# A nanobody against a MarR-family transcriptional regulator: a worked example

Target, a MarR-family winged helix-turn-helix regulator from Phyllobacteriaceae: MTVLDPAPSSSAVTPQRDTGVGFLPEKFDLALEAIAFVKAFRKQLLIEFEFAGLALTPAEARVLIILGQNEGLSQAQLAHILSCQPMTLVGILDRLEAADRVVRKRNEVDRRVKCIYLEPRGKALVPRVEAIVSALCNNAEQGVGEQHIELMRSGLSHMTGNLASPPSI

Starting binder, a 117-residue nanobody: EVQLVESGGGLVQPGGSLRLSCAASGGTSSYNLMGWFRQAPGKEREFVAAIFLGRDFEAYADSVKGRFTISADNSKNTAYLQMNSLKPEDTAVYYCAKSSGSGTIDWGQGTLVTVSS

Predicted structure:
């Protein structure tokens, strides 16, 4: 498992912004922090999945978790939930189907619509993925109070909603 | 600063059994995912089994399912690998490892398991 060779130390020096300029205004700091967190979380999640022998990408794992709660979603519905391009989802589903983790079945009413179901191998993976994700979330949240976590969640959800709707039209 | 102490390797005949143990010391993380990996001569290190101490979670490589059992004693911060029905292809150096959940994976020095008639 050469991918699991020791990662570079997380103690690497964080660069300070030169001359106080930052190429980005300070009001972008929240967006940059959110992006940095997502990147770190996805990177760590991949490491933990490989350590635990799950042979999954974070994107594939997210699909499995969603299907574990909502089998039979169409590809369009699933792409919408994932906020991803349909072709990106096709690639993810191709890999999951090749591993016998999901199956795509045509809708009998509209044969152009395919709905996604978990195979037994995919169903068995869901609780394992959830255990790793939950533990990593708890680890990342250490030292942050529950009230602050909820404020961040609700704020990000609201901001995401603002970006999905055009202003006052 | 995390130290892993492995034991239990040795020579065994095909069909035999061995039990490996790995005690973790040092470190302060409550994120406690431990596992076993193995490396045969001339091959890359491969996953064998993992356990999340304090959670109901175990995972196994397909090649060892039904023959190997991973377990833990959470109070001793120790993982065990019971290896039954051993085959010559199980011959390898077995490494204990622990993930911190923050990008660090600590490795033991390895213990040799030889399955030979």
């Amino acid at each position: 498992m050469t991918v699991l060779d020791p990662a570079p130390s997380s103690s690497a020096v964080t660069p300070q912004r030169d001359t106080g300029v930052g190429f980005l205004p300070e009001k972008f700091d929240l967006a940059l922090e959110a992006i940095a967190f997502v990147k770190a979380f996805r990177k760590q999640l991949l490491i933990e999945f490989e350590f635990a022998g799950l042979a999954l990408t974070p994107a594939e794992a997210r699909v499995l978790i969603i299907l574990g709660q909502n089998e039979g979603l169409s590809q369009a519905q699933l792409a919408h939930i994932l906020s991803c391009q349909p072709m990106t989802l096709v690639g993810i589903l191709d890999r999951l189907e090749a591993a016998d983790r999901v199956v795509r079945k045509r809708n009998e009413v509209d044969r152009r619509v395919k709905c996604i179901y978990l195979e037994p191998r995919g169903k068995a993976l869901v609780p394992r993925v959830e255990a790793i994700v939950s533990a990593l979330c708890n680890n990342a949240e250490q030292g942050v109070g529950e009230q602050h976590i909820e404020l961040m969640r609700s704020g990000l959800s609201h901001m995401t909603g603002n970006l999905a709707s055009p202003p006052s039209i | 600063e995390v130290q892993l102490v492995e034991s239990g390797g040795g020579l065994v005949q095909p069909g035999g059994s061995l039990r490996l143990s790995c005690a973790a010391s040092g470190g302060t993380s409550s994120y406690n995912l431990m596992g076993w990996f193995r490396q045969a001569p001339g091959k890359e290190r491969e996953f064998v089994a993992a356990i999340f101490l304090g959670r109901d979670f175990e995972a196994y490589a397909d090649s060892v399912k039904g023959r190997f059992t991973i377990s833990a004693d959470n109070s001793k911060n120790t993982a065990y690998l019971q290896m039954n029905s051993l085959k010559p292809e199980d011959t390898a150096v077995y490494y204990c490892a622990k993930s911190s959940g923050s990008g660090t994976i600590d490795w033991g020095q390895g213990t040799l398991v030889t399955v030979s008639s």

Regulators of this family bind DNA. Residues in both chains are numbered sequentially, so the nanobody numbers follow no antibody scheme. Every structure and every binding change below is computed by a prediction model; nothing was measured in the lab.

The modelled site lies on two stretches of target helix, one around Gln44 to Ala52 and the other around Arg128 to Asn139, with the loop residues Gly53, Leu54 and Gln142 at the edges. Target Phe51 is a hydrophobic centre: the binder's Leu33, Phe37, Phe47, Ala97, Ser99 and Ile105 all pack against it. In CDR1, Tyr31 hydrogen-bonds to target Glu48 and packs on Ala135, Leu136 and Asn139. In CDR2, Phe52, Arg55 and Phe57 cover the second helix. In CDR3, the backbones of Gly101 and Gly103 hydrogen-bond to target Asn139 and Gln44.

Round 1. The mutation is tyrosine in place of Arg55, in CDR2. The predicted effect is about neutral, and the working design stays as it was. Arg55 packs on target Ala135; Tyr55 packs on Ala135 and Ala131. Against that small gain, Ser30 loses its hydrogen bond to Gln142, and the two changes may roughly cancel.

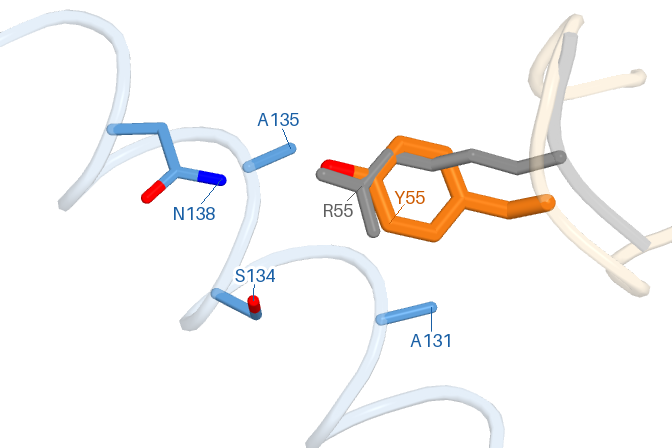
Tyrosine in place of Arg55 near target Ala131, Ser134, Ala135 and Asn138, with the old side chain gray, the new one orange and the target blue. Here and below, any dashes link polar atoms that lie close in one sampled model; the text goes by what most predictions agree on, which may be fewer bonds.

Round 2. Aspartate in place of Glu58, at the end of CDR2, is tested alone. The predicted effect is positive, so Asp58 joins the working design. Glu58 only grazes target Arg128, whereas the backbone of Asp58 hydrogen-bonds to it. Both side chains are acidic and suit a basic neighbour, so the shorter length of aspartate may be what lets the backbone approach. The Ser30 bond to Gln142 is absent here too.

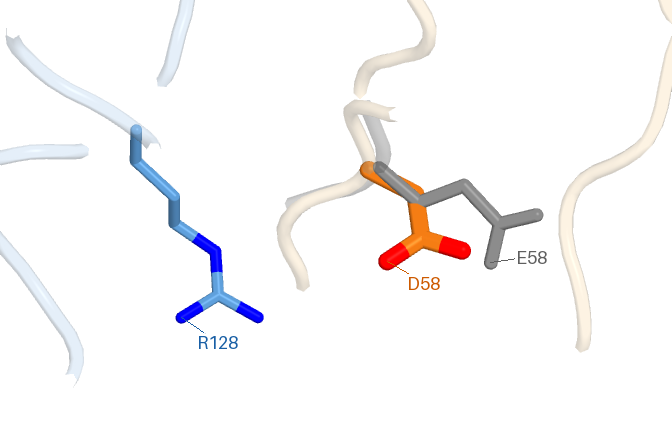
Aspartate in place of Glu58, beside target Arg128.

Round 3. Aspartate in place of Ser29, in CDR1, is also a single mutation. Its predicted effect is negative, and the working design is kept. Ser29 makes slight contact with target Asn139, and Asp29 makes no lasting contact at all. Ser30 regains its hydrogen bond to Gln142, so the contacts alone do not account for the drop.

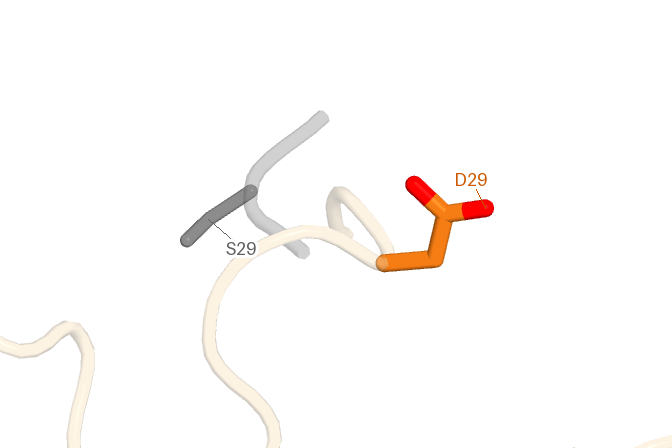
Aspartate in place of Ser29, with the old binder laid onto the new pose.

Round 4. Two mutations come together: asparagine in place of Gly35, in CDR1, and tryptophan in place of Phe57, in CDR2. The pair has a strongly negative predicted effect and is not carried forward. Gly35 sits close to target Phe51; the Asn35 side chain packs there and hydrogen-bonds to the Phe51 backbone. Phe57 packs on Ala52, Leu54, Arg128 and Ile132. Trp57 bonds to the Arg128 backbone and reaches Ala131, but leaves Ala52 and Leu54, while Phe47 loses Phe51. Added bulk at both positions may disturb the packing, though the pair cannot be separated.

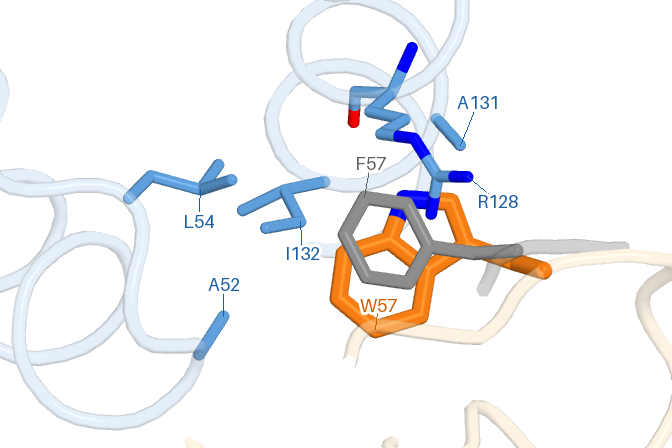
Tryptophan in place of Phe57, with target Ala52, Leu54, Arg128, Ala131 and Ile132.

Round 5. In CDR3, serine replaces Gly101 and arginine replaces Ser102. Again the predicted effect is strongly negative, and the working design stands. Gly101 bonds to target Asn139 through its backbone, and Ser102 lightly touches Gln44 and Asn139. The model cannot place either replacement reliably. Glycine has no side chain, so this tight stretch of loop may have no room for one.

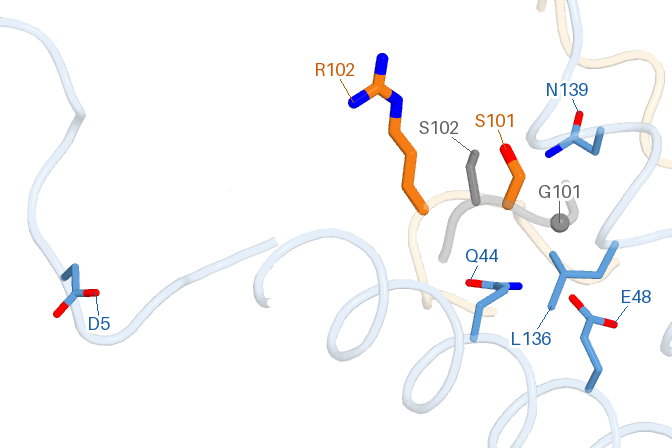
Serine in place of Gly101 and arginine in place of Ser102, near target Asp5, Gln44, Glu48, Leu136 and Asn139.

Round 6. Arginine takes the place of Leu33 in CDR1, and tyrosine that of Phe57 in CDR2. The predicted effect is strongly negative; neither mutation is kept. Arg33 still packs on target Phe51 and adds a salt bridge to Glu48, yet Tyr57 holds no steady contact and the whole pose shifts. Ala50, Ser99 and Ile105 find new partners in Phe51, Gln44 and Ile47, while Phe52 and Arg55 leave Ala135 and Asp58 loses Arg128. A charged residue at a greasy contact is a plausible cause, but Tyr57 may share the blame.

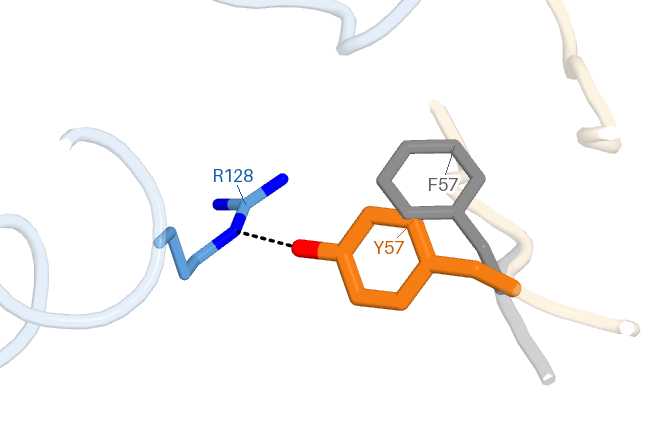
Tyrosine in place of Phe57 near target Arg128, with the old binder laid onto the new pose.

Round 7. The mutations are phenylalanine in place of Tyr31, in CDR1, and proline in place of Gly103, in CDR3. Together their predicted effect is positive, and both enter the working design. Phe31 gives up the hydrogen bond to target Glu48 but keeps all the packing on Glu48, Ala135, Leu136 and Asn139. Pro103 loses the backbone bond to Gln44 and merely brushes Gln44 and Ile47, but the backbone of Ser102 now bonds to Gln44, and Ser30 bonds to Gln142. Proline's stiffness may help to settle the loop; which mutation matters more is unknown.

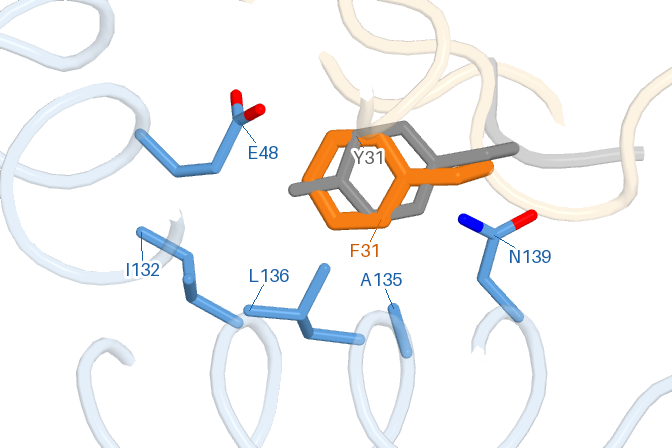
Phenylalanine in place of Tyr31, among target Glu48, Ile132, Ala135, Leu136 and Asn139.

Round 8. Tyrosine in place of Leu33 is paired with isoleucine in place of Phe52. This brings a strongly negative predicted effect, and the working design is unchanged. Leu33 packs on target Phe51, and Phe52 on Ile132 and Ala135; neither new residue settles into a dependable position. Tyrosine adds bulk and a polar group where leucine made a purely hydrophobic contact, which may be hard to accommodate. The share due to Ile52 cannot be told.

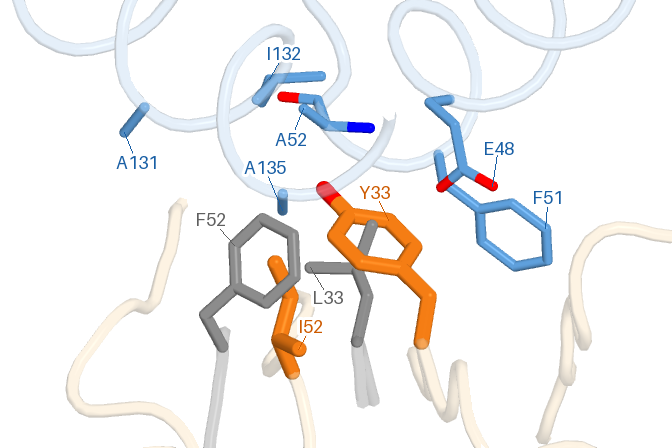
Tyrosine in place of Leu33 and isoleucine in place of Phe52, near target Glu48, Phe51, Ala52, Ala131, Ile132 and Ala135.

Round 9. Here tyrosine replaces Phe52 and leucine replaces Pro103. The working design survives, since the predicted effect is strongly negative. Phe52 lies against target Ile132 and Ala135, and Pro103 only skims Gln44 and Ile47. Both replacements are modelled without confidence. Tyr52 would bring a hydroxyl group to a nonpolar patch, a possible reason for the loss, though Leu103 may contribute.

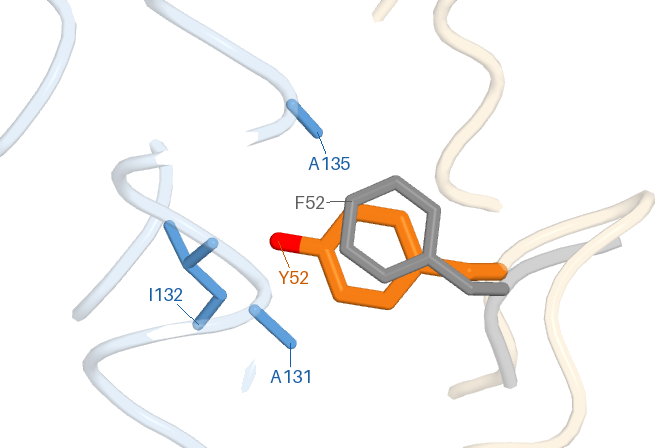
Tyrosine in place of Phe52, with target Ala131, Ile132 and Ala135.

Round 10. Serine in place of Gly101 returns, now with aspartate in place of Ser102. The predicted effect is strongly negative, and the pair is dropped. At stake are two backbone hydrogen bonds, Gly101 to target Asn139 and Ser102 to Gln44, and neither new residue is placed with any certainty. Position 102 has now been tried with a positive and a negative charge, with similar results, so charge there is a poor explanation. The shared Ser101 is a likelier one, though not isolated.

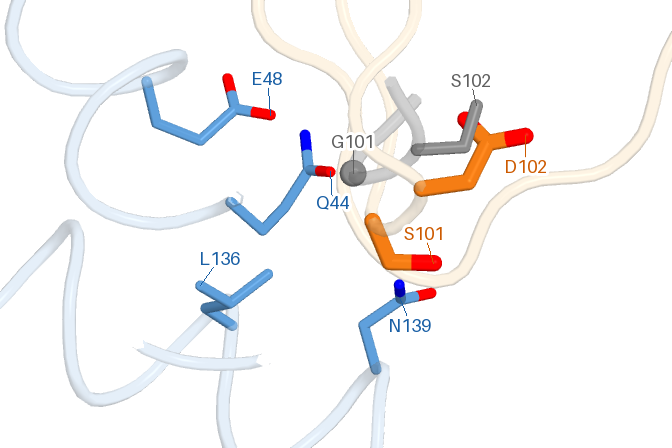
Serine in place of Gly101 and aspartate in place of Ser102, laid onto the earlier design's pose, with target Gln44, Glu48, Leu136 and Asn139.

Round 11. Tryptophan in place of Phe52 is combined with leucine in place of Ile105, in CDR3. The predicted effect is strongly negative, so the working design remains. Yet Trp52 still packs on target Ile132 and Ala135, and Leu105 still packs on Phe51. The one listed loss is Arg55 leaving Ala135. The larger tryptophan may crowd its neighbour, but that hardly explains so large a drop.

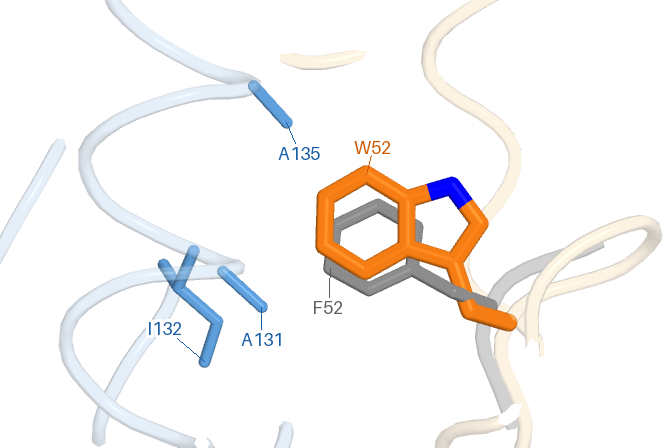
Tryptophan in place of Phe52, with target Ala131, Ile132 and Ala135.

Round 12. Two CDR2 mutations are made together, leucine in place of Phe52 and tyrosine in place of Arg55. The predicted effect is positive, and both are carried forward. Leu52 keeps target Ile132 and Ala135 and adds Ala131. Tyr55 packs on Ala131, Ser134 and Ala135, and hydrogen-bonds to Asn138. The Ser30 backbone also bonds to Gln142, and Phe57 packs on Leu54, while Gly101 loses its bond to Asn139. Tyr55 alone was neutral in an earlier background, so the smaller leucine may make room for it, although Leu52 was never tested alone.

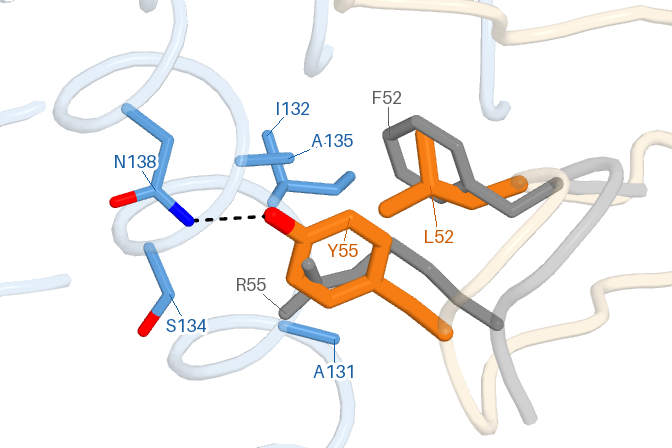
Leucine in place of Phe52 and tyrosine in place of Arg55, with target Ala131, Ile132, Ser134, Ala135 and Asn138.

Round 13. Arginine replaces Ser30 in CDR1, and valine replaces Gly101 in CDR3. The predicted effect is negative, and the working design does not change. Arg30 keeps a hydrogen bond to target Gln142 and packs on it, but the Ser30 backbone bond goes. Val101 packs on Gln44 and Leu136, which Gly101 only lightly touched. Elsewhere, Ala50 gains Ala52, Tyr55 loses its bond to Asn138 and the Ser102 backbone loses Gln44. Valine's bulk may displace the loop, though Arg30 could also be responsible.

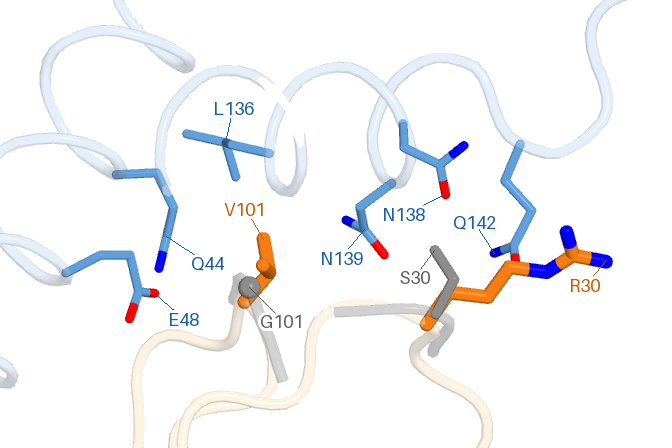
Arginine in place of Ser30 and valine in place of Gly101, near target Gln44, Glu48, Leu136, Asn138, Asn139 and Gln142.

Round 14. Glutamine in place of Ser29 accompanies aspartate in place of Gly101. Their predicted effect is strongly negative, and neither is retained. In the working design Ser29 hydrogen-bonds to target Asn139; Gln29 has no stable contact. Asp101 only grazes Asn139, and the backbone bonds of Ser30 to Gln142 and Ser102 to Gln44 vanish, against a small gain of Ala50 on Ala52. Asp101 also puts a negative charge near Glu48, where repulsion is plausible.

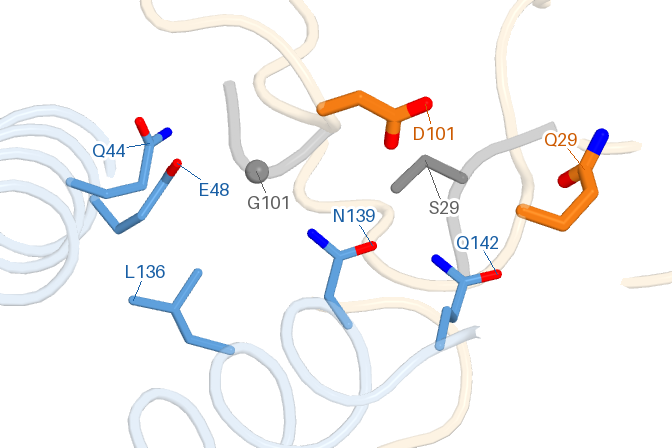
Glutamine in place of Ser29 and aspartate in place of Gly101, with target Gln44, Glu48, Leu136, Asn139 and Gln142.

Round 15. Threonine in place of Ser29 and tryptophan in place of Phe31 are tried in CDR1. The predicted effect is negative, and the working design holds. Trp31 keeps every packing partner of Phe31: target Glu48, Ala135, Leu136 and Asn139. Thr29, however, loses the bond to Asn139, and the Ser30 backbone loses Gln142. Ala50 trades Phe51 for Ala52, and the Gly101 backbone bonds to Asn139. Both new side chains are larger, which may unsettle CDR1.

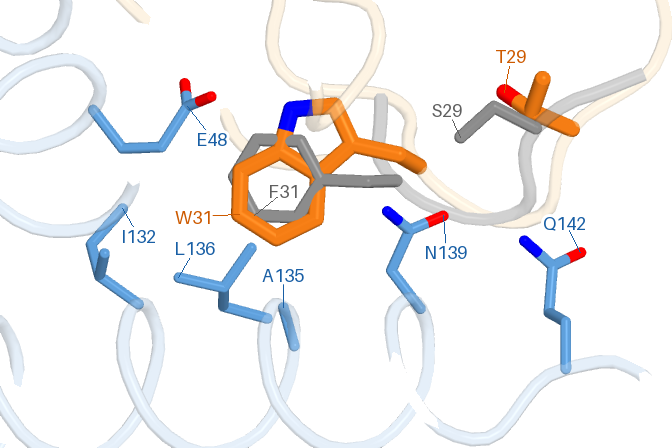
Threonine in place of Ser29 and tryptophan in place of Phe31, with target Glu48, Ile132, Ala135, Leu136, Asn139 and Gln142.

Round 16. Lysine goes in for Gly35 and glycine for Tyr55. The predicted effect is strongly negative, leaving the working design in place. Tyr55 packs on target Ala131, Ser134 and Ala135 and bonds to Asn138; glycine has no side chain to do either. Lys35 brings a long, charged chain close to Phe51. Neither residue is confidently positioned, and their shares cannot be divided.

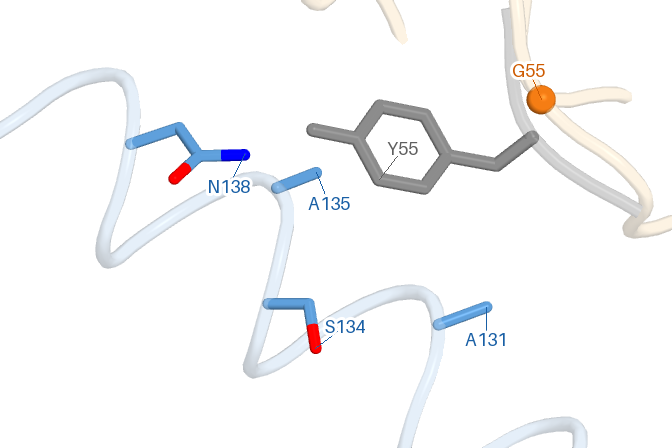
Glycine in place of Tyr55, laid onto the earlier design's pose, with target Ala131, Ser134, Ala135 and Asn138.

Round 17. Valine in place of Ala50, in CDR2, is joined by serine in place of Gly101. The predicted effect is strongly negative, and the pair is set aside. On paper the contacts improve: Val50 packs on target Phe51 and Ala52, where Ala50 reached only Phe51, and Ser101 hydrogen-bonds to Asn139. The contacts therefore do not explain the result.

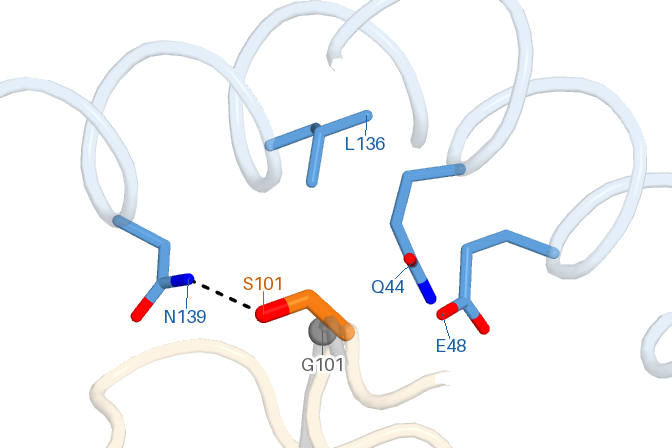
Serine in place of Gly101, near target Gln44, Glu48, Leu136 and Asn139.

The best design overall is the one from Round 12, carrying Phe31, Leu52, Tyr55, Asp58 and Pro103. Against the starting binder its predicted effect is strongly positive, and its interface is modelled with confidence.

Final design: EVQLVESGGGLVQPGGSLRLSCAASGGTSSFNLMGWFRQAPGKEREFVAAILLGYDFDAYADSVKGRFTISADNSKNTAYLQMNSLKPEDTAVYYCAKSSGSPTIDWGQGTLVTVSS

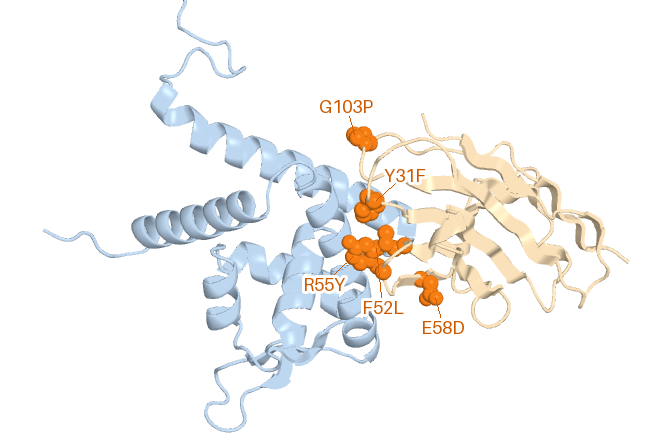
The whole final complex, target pale blue and binder pale orange, with the side chains that differ from the start as orange spheres.

What does this target want from a binder? The predictions favor a hydrophobic core around target Phe51, where Leu33 sits; arginine and tyrosine there both came with large losses, always beside a second mutation. Position 31 favors an aromatic residue against Glu48, Ala135, Leu136 and Asn139. Phenylalanine, introduced with Pro103, does well without tyrosine's hydrogen bond, while tryptophan, paired with Thr29, did not help.

On the second helix, the predictions favor Leu52 and Tyr55 as a pair, with Phe57 beside them. Isoleucine, tyrosine and tryptophan at 52, and tryptophan and tyrosine at 57, all fell in losing pairs. Asp58, near the basic Arg128, is the one gain isolated as a single mutation.

Small residues matter too. Ser29 is best left alone: aspartate was unfavorable by itself, and glutamine and threonine in pairs. Gly101 is best kept, since serine, valine and aspartate all accompanied losses, though never alone. Gly35 calls for similar caution. Above all, an added contact, even a salt bridge, is no guarantee of a better predicted interface.